Covering a surface where aromatic and aliphatic side chains lie among charged ones poses a double problem: a binder must bury the greasy parts without stranding any charge away from water or a partner. Here that surface belongs to a WYL domain-containing protein from Desulfovibrio, and the binder is a helical miniprotein of 93 residues. All structures and outcomes below are predictions about the interface, untested by experiment.

Target sequence, possibly one domain of the protein: MEMEEEPFEVSLRFAPEAATYAAERRWSRDQRCEMHDDGSVRLPIRAHNEAECLSWVLGFADRAQALAPDWLRREVKKTVYAMARLCHTPRKPADTAESGGSPAAACSLRLRE

Starting binder: SRLLERVERRADRKMAAVAGLEPEERSRLRAGFIFNDLGFRAVRALRRKASAAESRELRRALERFREALERRGGSDFPEFLQQIDYDIEDLRQ

In silico complex, binder last:
């Protein structure tokens, strides 16, 4: 069995609507939640797998913000930007009910205009 | 279970807004959506002392999701599997 990685610390901020989840779920025996006046919660936790951690944070959508480490913030930002750009990309003709469009349409290669 | 199917449909709706990810990355993100949805439900159920029937339904959904993660590659989800096990145990009490 190979070691995956040394543990690393992750810091998240949970929006008020997720604060109970963050405060009451059993992350580790020594976890400490920082409760803030606006109802948000800051939670440091330890993680061992970068890909799992990223998927976990993204799974909260807009209810959690990655505060550290910087690589995690960048990966979350990259994914969010990709999603936002998709919403602005015109639909490909192949995604309509009829086939008849040009095969030249490419989702990620087209200029937005 | 019907609960897991509902949670999976919600996750798949969120995945429809996501592009550019490789199949493995998409699969991990989908797992994250499902994990967090079930986690929210577990915390809520414990907080309001849900009935035995509600707790059993949620436990079964968690167990099926756990099995799905293990089939996919359980070593890829060490923290998810641990947290799911905590949730299942907490819901038994």
């Amino acid at each position: 069995m190979e070691m995956e990685e040394e543990p690393f610390e992750v810091s998240l901020r949970f929006a008020p609507e997720a604060a109970t989840y963050a405060a009451e779920r059993r992350w580790s025996r020594d976890q400490r939640c920082e409760m803030h006046d606006d109802g948000s919660v800051r939670l440091p936790i330890r993680a061992h797998n970068e890909a799992e951690c990223l998927s976990w944070v993204l799974g909260f959508a807009d209810r959690a913000q990655a505060l550290a480490p910087d690589w995690l913030r960048r990966e979350v930002k990259k994914t969010v930007y990709a999603m936002a750009r998709l919403c602005h990309t015109p639909r490909k003709p192949a995604d309509t009910a009829e086939s008849g469009g040009s095969p030249a349409a490419a989702c990620s290669l087209r200029l937005r205009e | 279970s019907r609960l897991l199917e509902r949670v999976e449909r919600r996750a798949d709706r969120k995945m429809a807004a996501v592009a550019g990810l490789e199949p493995e990355e998409r699969s991990r993100l989908r797992a994250g959506f499902i994990f967090n949805d079930l986690g929210f439900r577990a915390v809520r159920a414990l907080r309001r002392k849900a009935s035995a029937a509600e707790s059993r339904e949620l436990r079964r959904a968690l167990e099926r999701f756990r099995e799905a993660l293990e089939r996919r590659g359980g070593s890829d989800f060490p923290e998810f599997l641990q947290q799911i096990d905590y949730d299942i145990e907490d819901l038994r009490q």

Each mutant is made from and compared with the template, the best design so far. Target residues are marked as such, and all others are the binder's.

## Mutant 1

Val18 rests on target Met83, while Phe80 lies against target Glu52 and Trp56, its backbone hydrogen-bonded to that glutamate. What does Val18→Ile + Phe80→Gln do?

The calculation strongly disfavors it and finds no reliable binding pose. Replacing a packed ring with a polar amide is the likelier cause, though the two mutations are not separated.

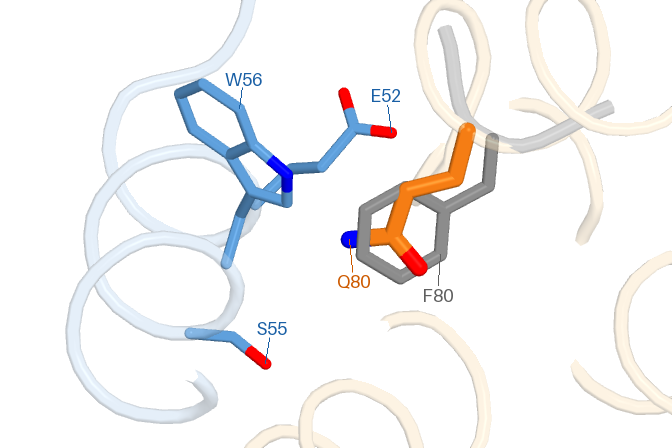
Phe80→Gln beside target Glu52, Ser55 and Trp56, with the old side chain gray, the new one orange and target residues blue. Dashes in these pictures mark polar contacts in a single prediction; a bond that most other predictions lack is treated as absent in the text.

## Mutant 2

Ala17 has no steady partner, and Phe80 meets target Glu52 and Trp56. How does Ala17→Val + Phe80→Asn fare?

It too is strongly disfavored, and the binder cannot be placed with confidence. Both mutants so far remove the same ring, which suggests that position 80 needs aromatic bulk.

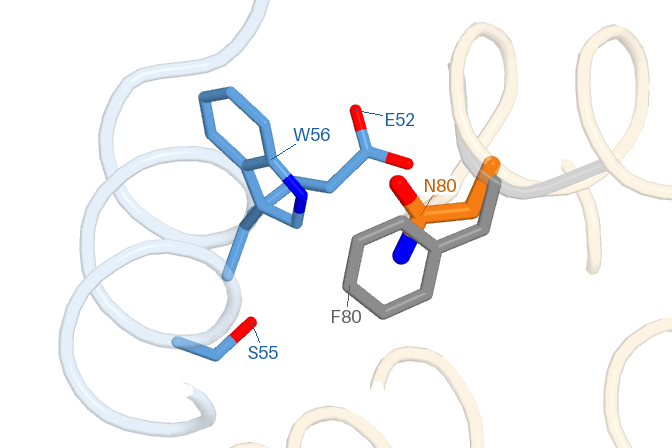
Phe80→Asn, laid onto the template's pose, with target Glu52, Ser55 and Trp56.

## Mutant 3

Ala19 touches target Leu86. Glu79, in helix 4, hydrogen-bonds to target His48 and sits against target Glu52. What follows from Ala19→Glu + Glu79→Leu?

The pair is strongly favored and becomes the template. Glu19 still touches target Leu86. Leu79 keeps a backbone hydrogen bond to target Glu52 and now leans on target Trp56, while the Gly39 backbone gains a bond to target Arg25. Trading repulsion between two carboxylates for hydrophobic packing is a plausible explanation.

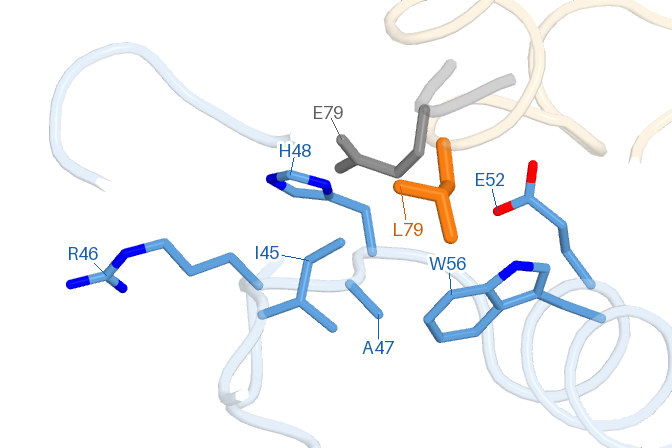
Glu79→Leu among target residues including His48, Glu52 and Trp56.

## Mutant 4

Neither Asp12 in helix 1 nor Gly73 in a loop has a lasting target contact. Does Asp12→Ala + Gly73→Met matter?

Yes, the calculation disfavors it heavily. Neither new residue engages the target, and Gly39 loses its bond to target Arg25. The contacts do not explain so large an effect, though the loop may need glycine's flexibility.

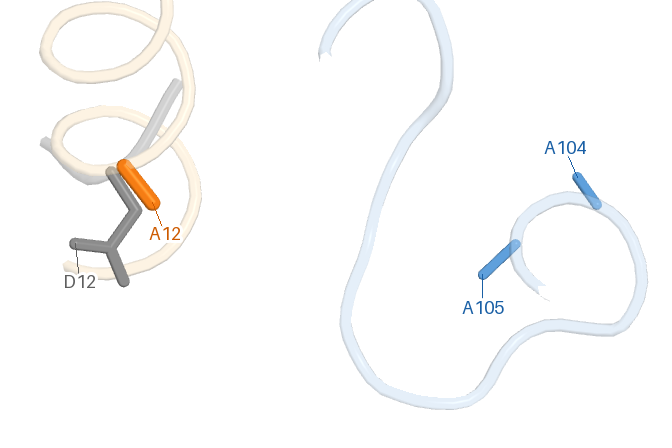
Asp12→Ala with target Ala104 and Ala105.

## Mutant 5

Gly32, in helix 2, only grazes target Ser55 and Gly59. What happens with Gly32→Glu?

This mutant is strongly disfavored, with no dependable pose. The helix probably runs too close to the target here to accommodate a long, charged side chain.

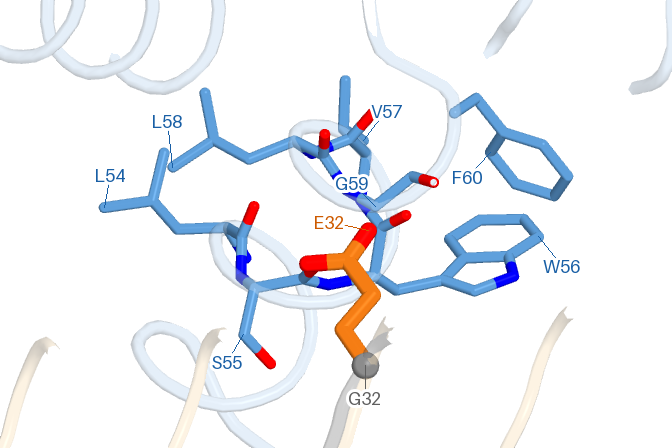
Gly32→Glu, laid onto the template's pose, with target Leu54 through Phe60.

## Mutant 6

In helix 2, Glu25 has no steady partner, and Val43 lies against target Tyr21 and Arg25. Where does Glu25→Arg + Val43→Thr rank?

It is favored by the calculation, and both mutations are carried forward. Binder Arg25 hydrogen-bonds to target Thr79. Thr43, shaped like valine, preserves the packing and adds a hydrogen bond to target Arg25. Gln83 also bonds to the backbone of target Arg26. Either mutation could account for the gain.

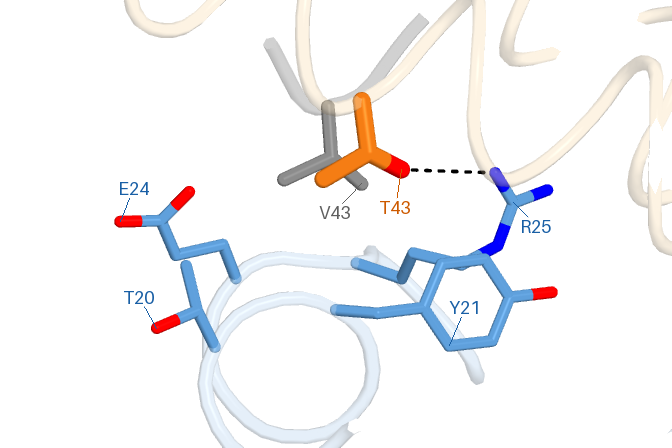
Val43→Thr with target Thr20, Tyr21, Glu24 and Arg25.

## Mutant 7

Arg10 brushes target Glu113, and Arg28 rests on target Ala51. What is the effect of Arg10→Thr + Arg28→Trp?

The calculation disfavors it. Trp28 covers target Ala51 and Glu52, but Thr10 has no steady contact and Glu89 loses a salt bridge to target Arg26. The added packing may not repay the lost polar contacts.

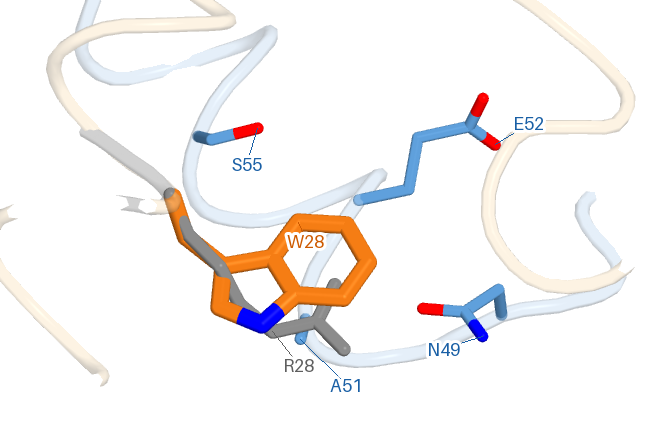
Arg28→Trp with target Asn49, Ala51, Glu52 and Ser55.

## Mutant 8

In the current template, Glu19 only skims target Leu86. What does reverting it, Glu19→Ala, do?

The calculation is indifferent, so Glu19 stays. Ala19 makes no steady contact. Since this position matters so little, the gain in mutant 3 most likely comes from Leu79.

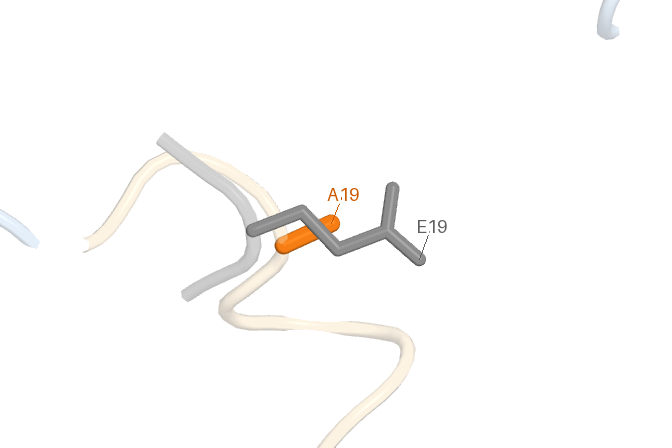
Glu19→Ala, with no target residue near enough to draw.

## Mutant 9

Gly39, in helix 2, hydrogen-bonds through its backbone to target Arg25. How does Gly39→Ile compare?

It is disfavored by a wide margin. Ile39 presses on target Tyr21 and Arg25, but the backbone bond disappears, and Phe40, Phe77 and Glu89 lose target Phe60, Glu52 and Arg26, respectively. Some new contacts form elsewhere, suggesting that the branched side chain shifts the whole interface into a poorer fit.

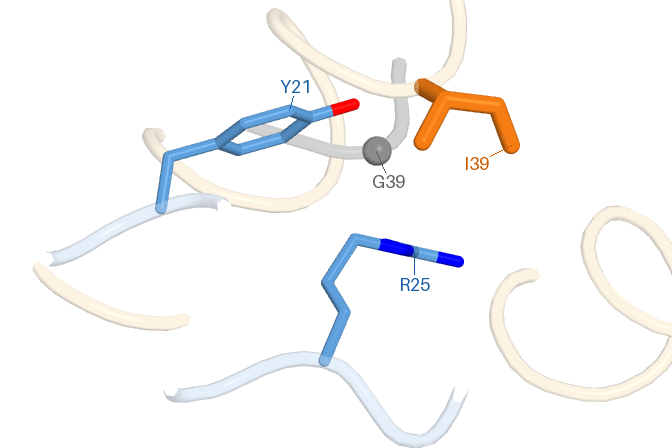
Gly39→Ile with target Tyr21 and Arg25.

## Mutant 10

Phe40 nestles among target Ala18, Tyr21 and Phe60, and Leu79 leans on target Trp56. What comes of Phe40→Tyr + Leu79→Val?

The calculation strongly disfavors the pair. Tyr40 hardly reaches target Tyr21, and Val79 contacts target Glu52 but no longer Trp56. A hydroxyl may suit the nonpolar pocket poorly, and valine may be too short; either could be responsible.

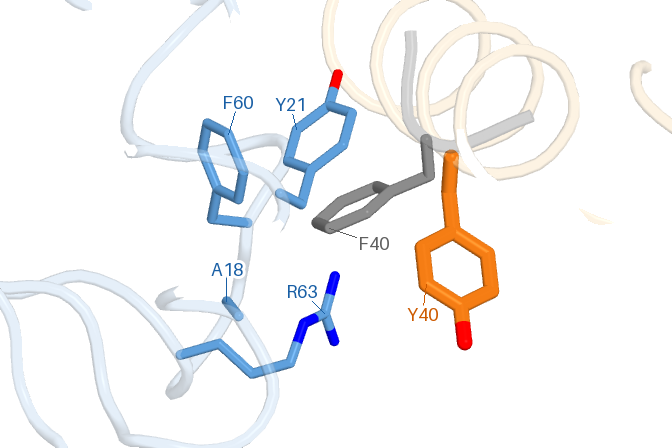
Phe40→Tyr with target Ala18, Tyr21, Phe60 and Arg63.

## Mutant 11

Loop residue Ser75 makes glancing contact with target Asn49. Does Ser75→Thr change anything?

It is neither favored nor disfavored, and serine remains. Threonine makes the same faint contact, so its extra methyl group apparently finds nothing to do.

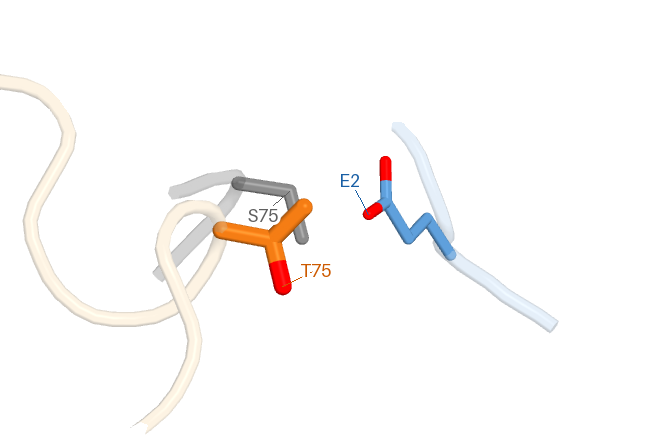
Ser75→Thr with target Glu2.

## Mutant 12

Lys14 lacks a steady partner, while Phe80 lies on target Glu52 and Trp56. What about Lys14→Tyr + Phe80→Tyr?

The result is a tie, and the template stands. Tyr80 retains the packing and hydrogen-bonds to target Ser55 and the backbone of target Trp56. Tyr14 lies along target Leu109 to Arg112, while Phe77 loses target Glu52. Keeping a ring at position 80 seems sufficient, and the extra contacts bring no net gain.

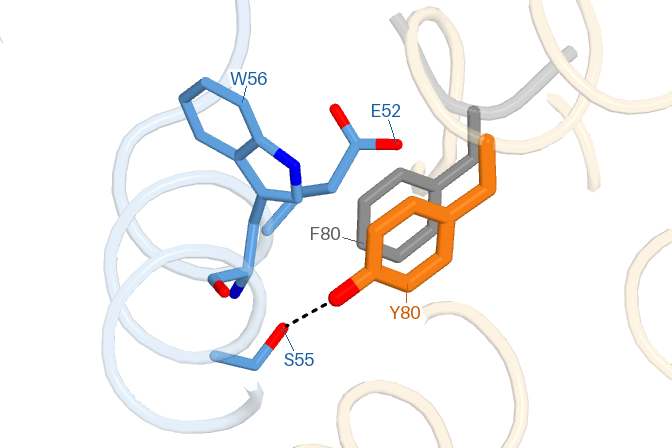
Phe80→Tyr with target Glu52, Ser55 and Trp56.

## Mutant 13

Binder Arg25 hydrogen-bonds to target Thr79, and Asp87 forms a salt bridge with target Arg25. How is Arg25→Glu + Asp87→Ala judged?

It is disfavored by the calculation. Both interactions vanish, and target Arg25 also loses its hydrogen bonds to Gly39, Thr43 and Gln83, although it pairs with Asp90. The thinner polar network may explain the drop, but neither mutation can be singled out.

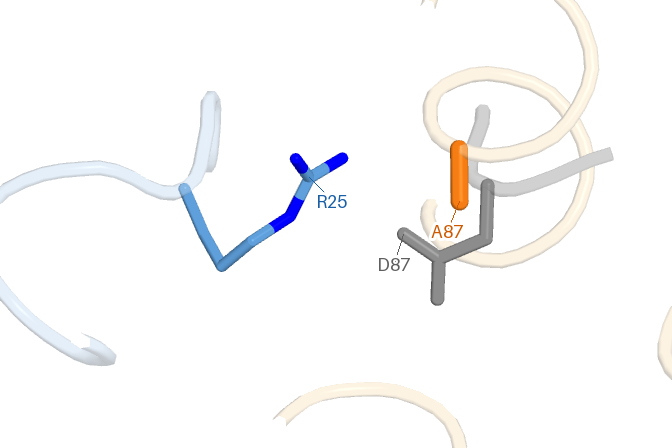
Asp87→Ala with target Arg25.

## Mutant 14

Gln83, in helix 4, rests on target Trp27 and hydrogen-bonds to target Arg25 and the backbone of target Arg26. What does Gln83→Glu bring?

The calculation disfavors it sharply. Glu83 forms a salt bridge with target Arg25 but loses the bond to the target backbone, and Glu89 parts from target Arg26. Glutamine's amide can donate hydrogen bonds and a carboxylate cannot, so this position probably needs a donor more than a charge.

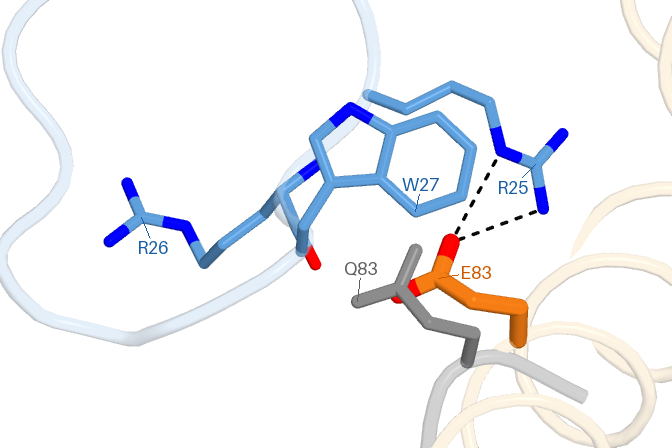
Gln83→Glu with target Arg25, Arg26 and Trp27.

## Mutant 15

Gly32 still makes only faint contact with target Ser55 and Gly59. How does Gly32→Ala fare?

Alanine is favored and joins the template. Its methyl group settles against target Ser55, though Asn36 loses its packing against target Gly59. It likely fills a gap too small for glutamate, and it may also steady the helix.

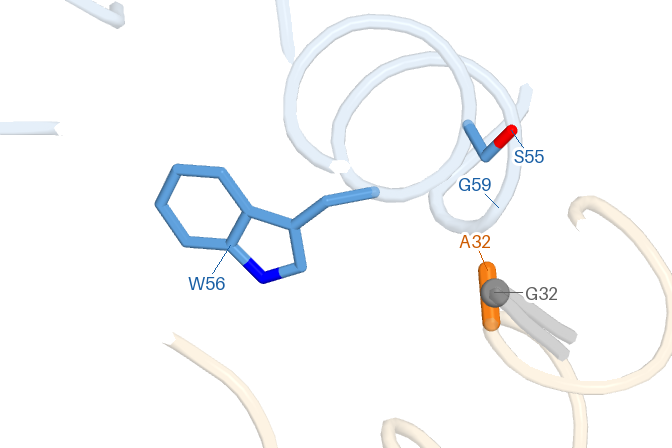
Gly32→Ala with target Ser55, Trp56 and Gly59.

## Mutant 16

Arg28 lies against target Ala51. What does the charge reversal Arg28→Glu do?

The calculation has no preference, so arginine is retained. Glu28 just grazes target Ala51 and Ser55, and binder Arg25 moves its hydrogen bond from target Thr79 to target Ser55. Charge at position 28 appears unimportant.

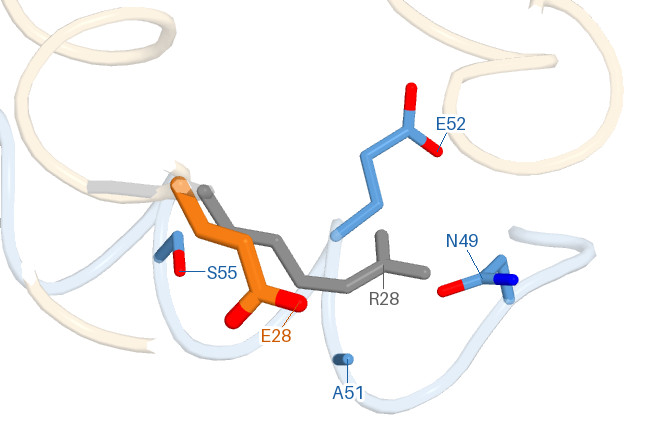
Arg28→Glu with target Asn49, Ala51, Glu52 and Ser55.

## Mutant 17

Ala32 touches target Ser55, and Pro78, at the start of helix 4, meets target His48, Asn49 and Glu52. Where does Ala32→Tyr + Pro78→Asn land?

It is strongly disfavored and yields no trustworthy pose. Crowding by tyrosine would fit the other results at position 32, though losing proline's packing and rigidity may contribute.

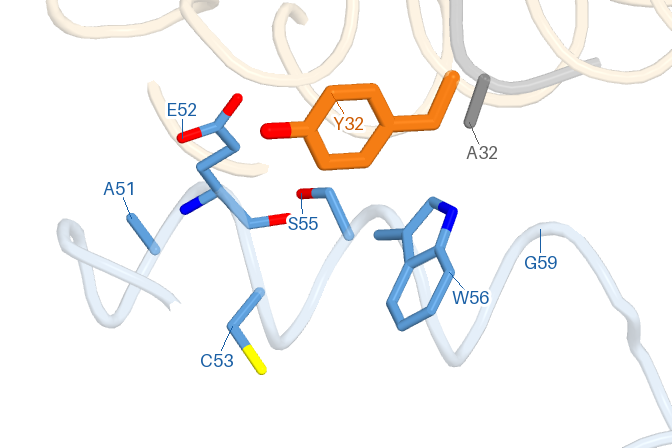
Ala32→Tyr among target residues including Ser55, Trp56 and Gly59.

## Mutant 18

Loop residue Leu21 rests on target Met83, and Asp87 pairs with target Arg25. What results from Leu21→Val + Asp87→Gly?

The mutant comes out about level and is not adopted. Val21 touches target Thr79 and Met83, and Asn36 gains hydrogen bonds to target Trp56. Target Arg25 loses the salt bridge and its bonds to Gly39 and Gln83. Either the bridge is dispensable or the new contacts compensate.

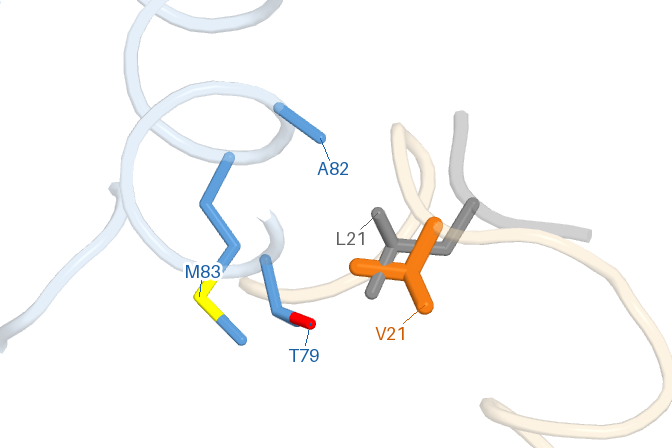
Leu21→Val with target Thr79, Ala82 and Met83.

## Mutant 19

Ala16 brushes target Ala106, and Asp87 holds its salt bridge with target Arg25. How does Ala16→Leu + Asp87→His compare?

The calculation disfavors it. Leu16 finds no steady partner. His87 lies against target Arg25 and hydrogen-bonds to it, while Gly39 and Thr43 lose their bonds to that arginine. The ring may displace it, although a cost from Leu16 cannot be excluded.

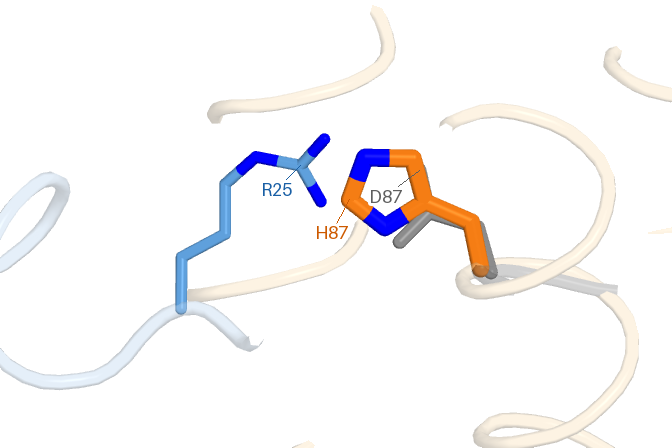
Asp87→His with target Arg25.

## What the predictions favor

The best design overall is mutant 15, which carries Ala19→Glu + Glu25→Arg + Gly32→Ala + Val43→Thr + Glu79→Leu. It is strongly favored over the start, and its interface is predicted with confidence.

Final binder: SRLLERVERRADRKMAAVEGLEPERRSRLRAAFIFNDLGFRATRALRRKASAAESRELRRALERFREALERRGGSDFPLFLQQIDYDIEDLRQ

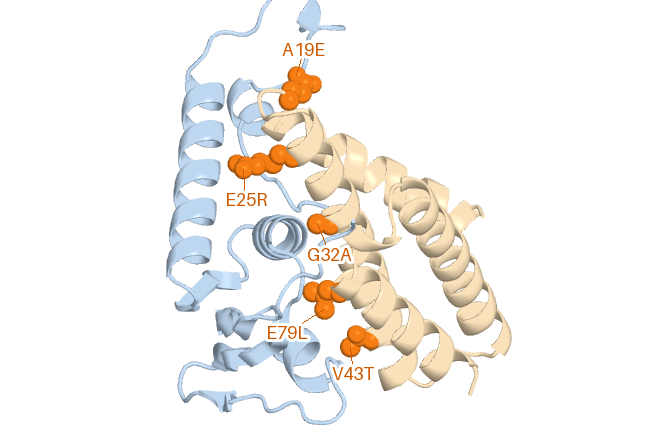
The final complex, with the target pale blue, the binder pale orange and side chains that differ from the start as orange spheres.

The predictions favor an interface carried by binder helices 2 and 4 around a hydrophobic center. Leucine at 79 and an aromatic ring at 80, either phenylalanine or tyrosine, join Phe35 on target Trp56, while Phe40 meets target Tyr21 and Phe60. Where helix 2 passes close to the target, small residues are preferred: alanine at 32 and glycine at 39.

Around target Arg25 and Arg26, the predictions favor polar partners, most clearly glutamine at 83. Thr43 and the acidic residues at 87, 89 and 90 complete that network, although Asp87 is not essential in every setting. Threonine at 43 and arginine at binder position 25 are favored as a pair, while positions 19, 28 and 75 tolerate some change.

The calculation argues against long or bulky side chains at 32 and 39 and against carboxylates at 79 and 83. On the weaker evidence of double mutants, it also argues against polar amides at 80, tyrosine at 40 together with valine at 79, and replacing both Asp12 and Gly73.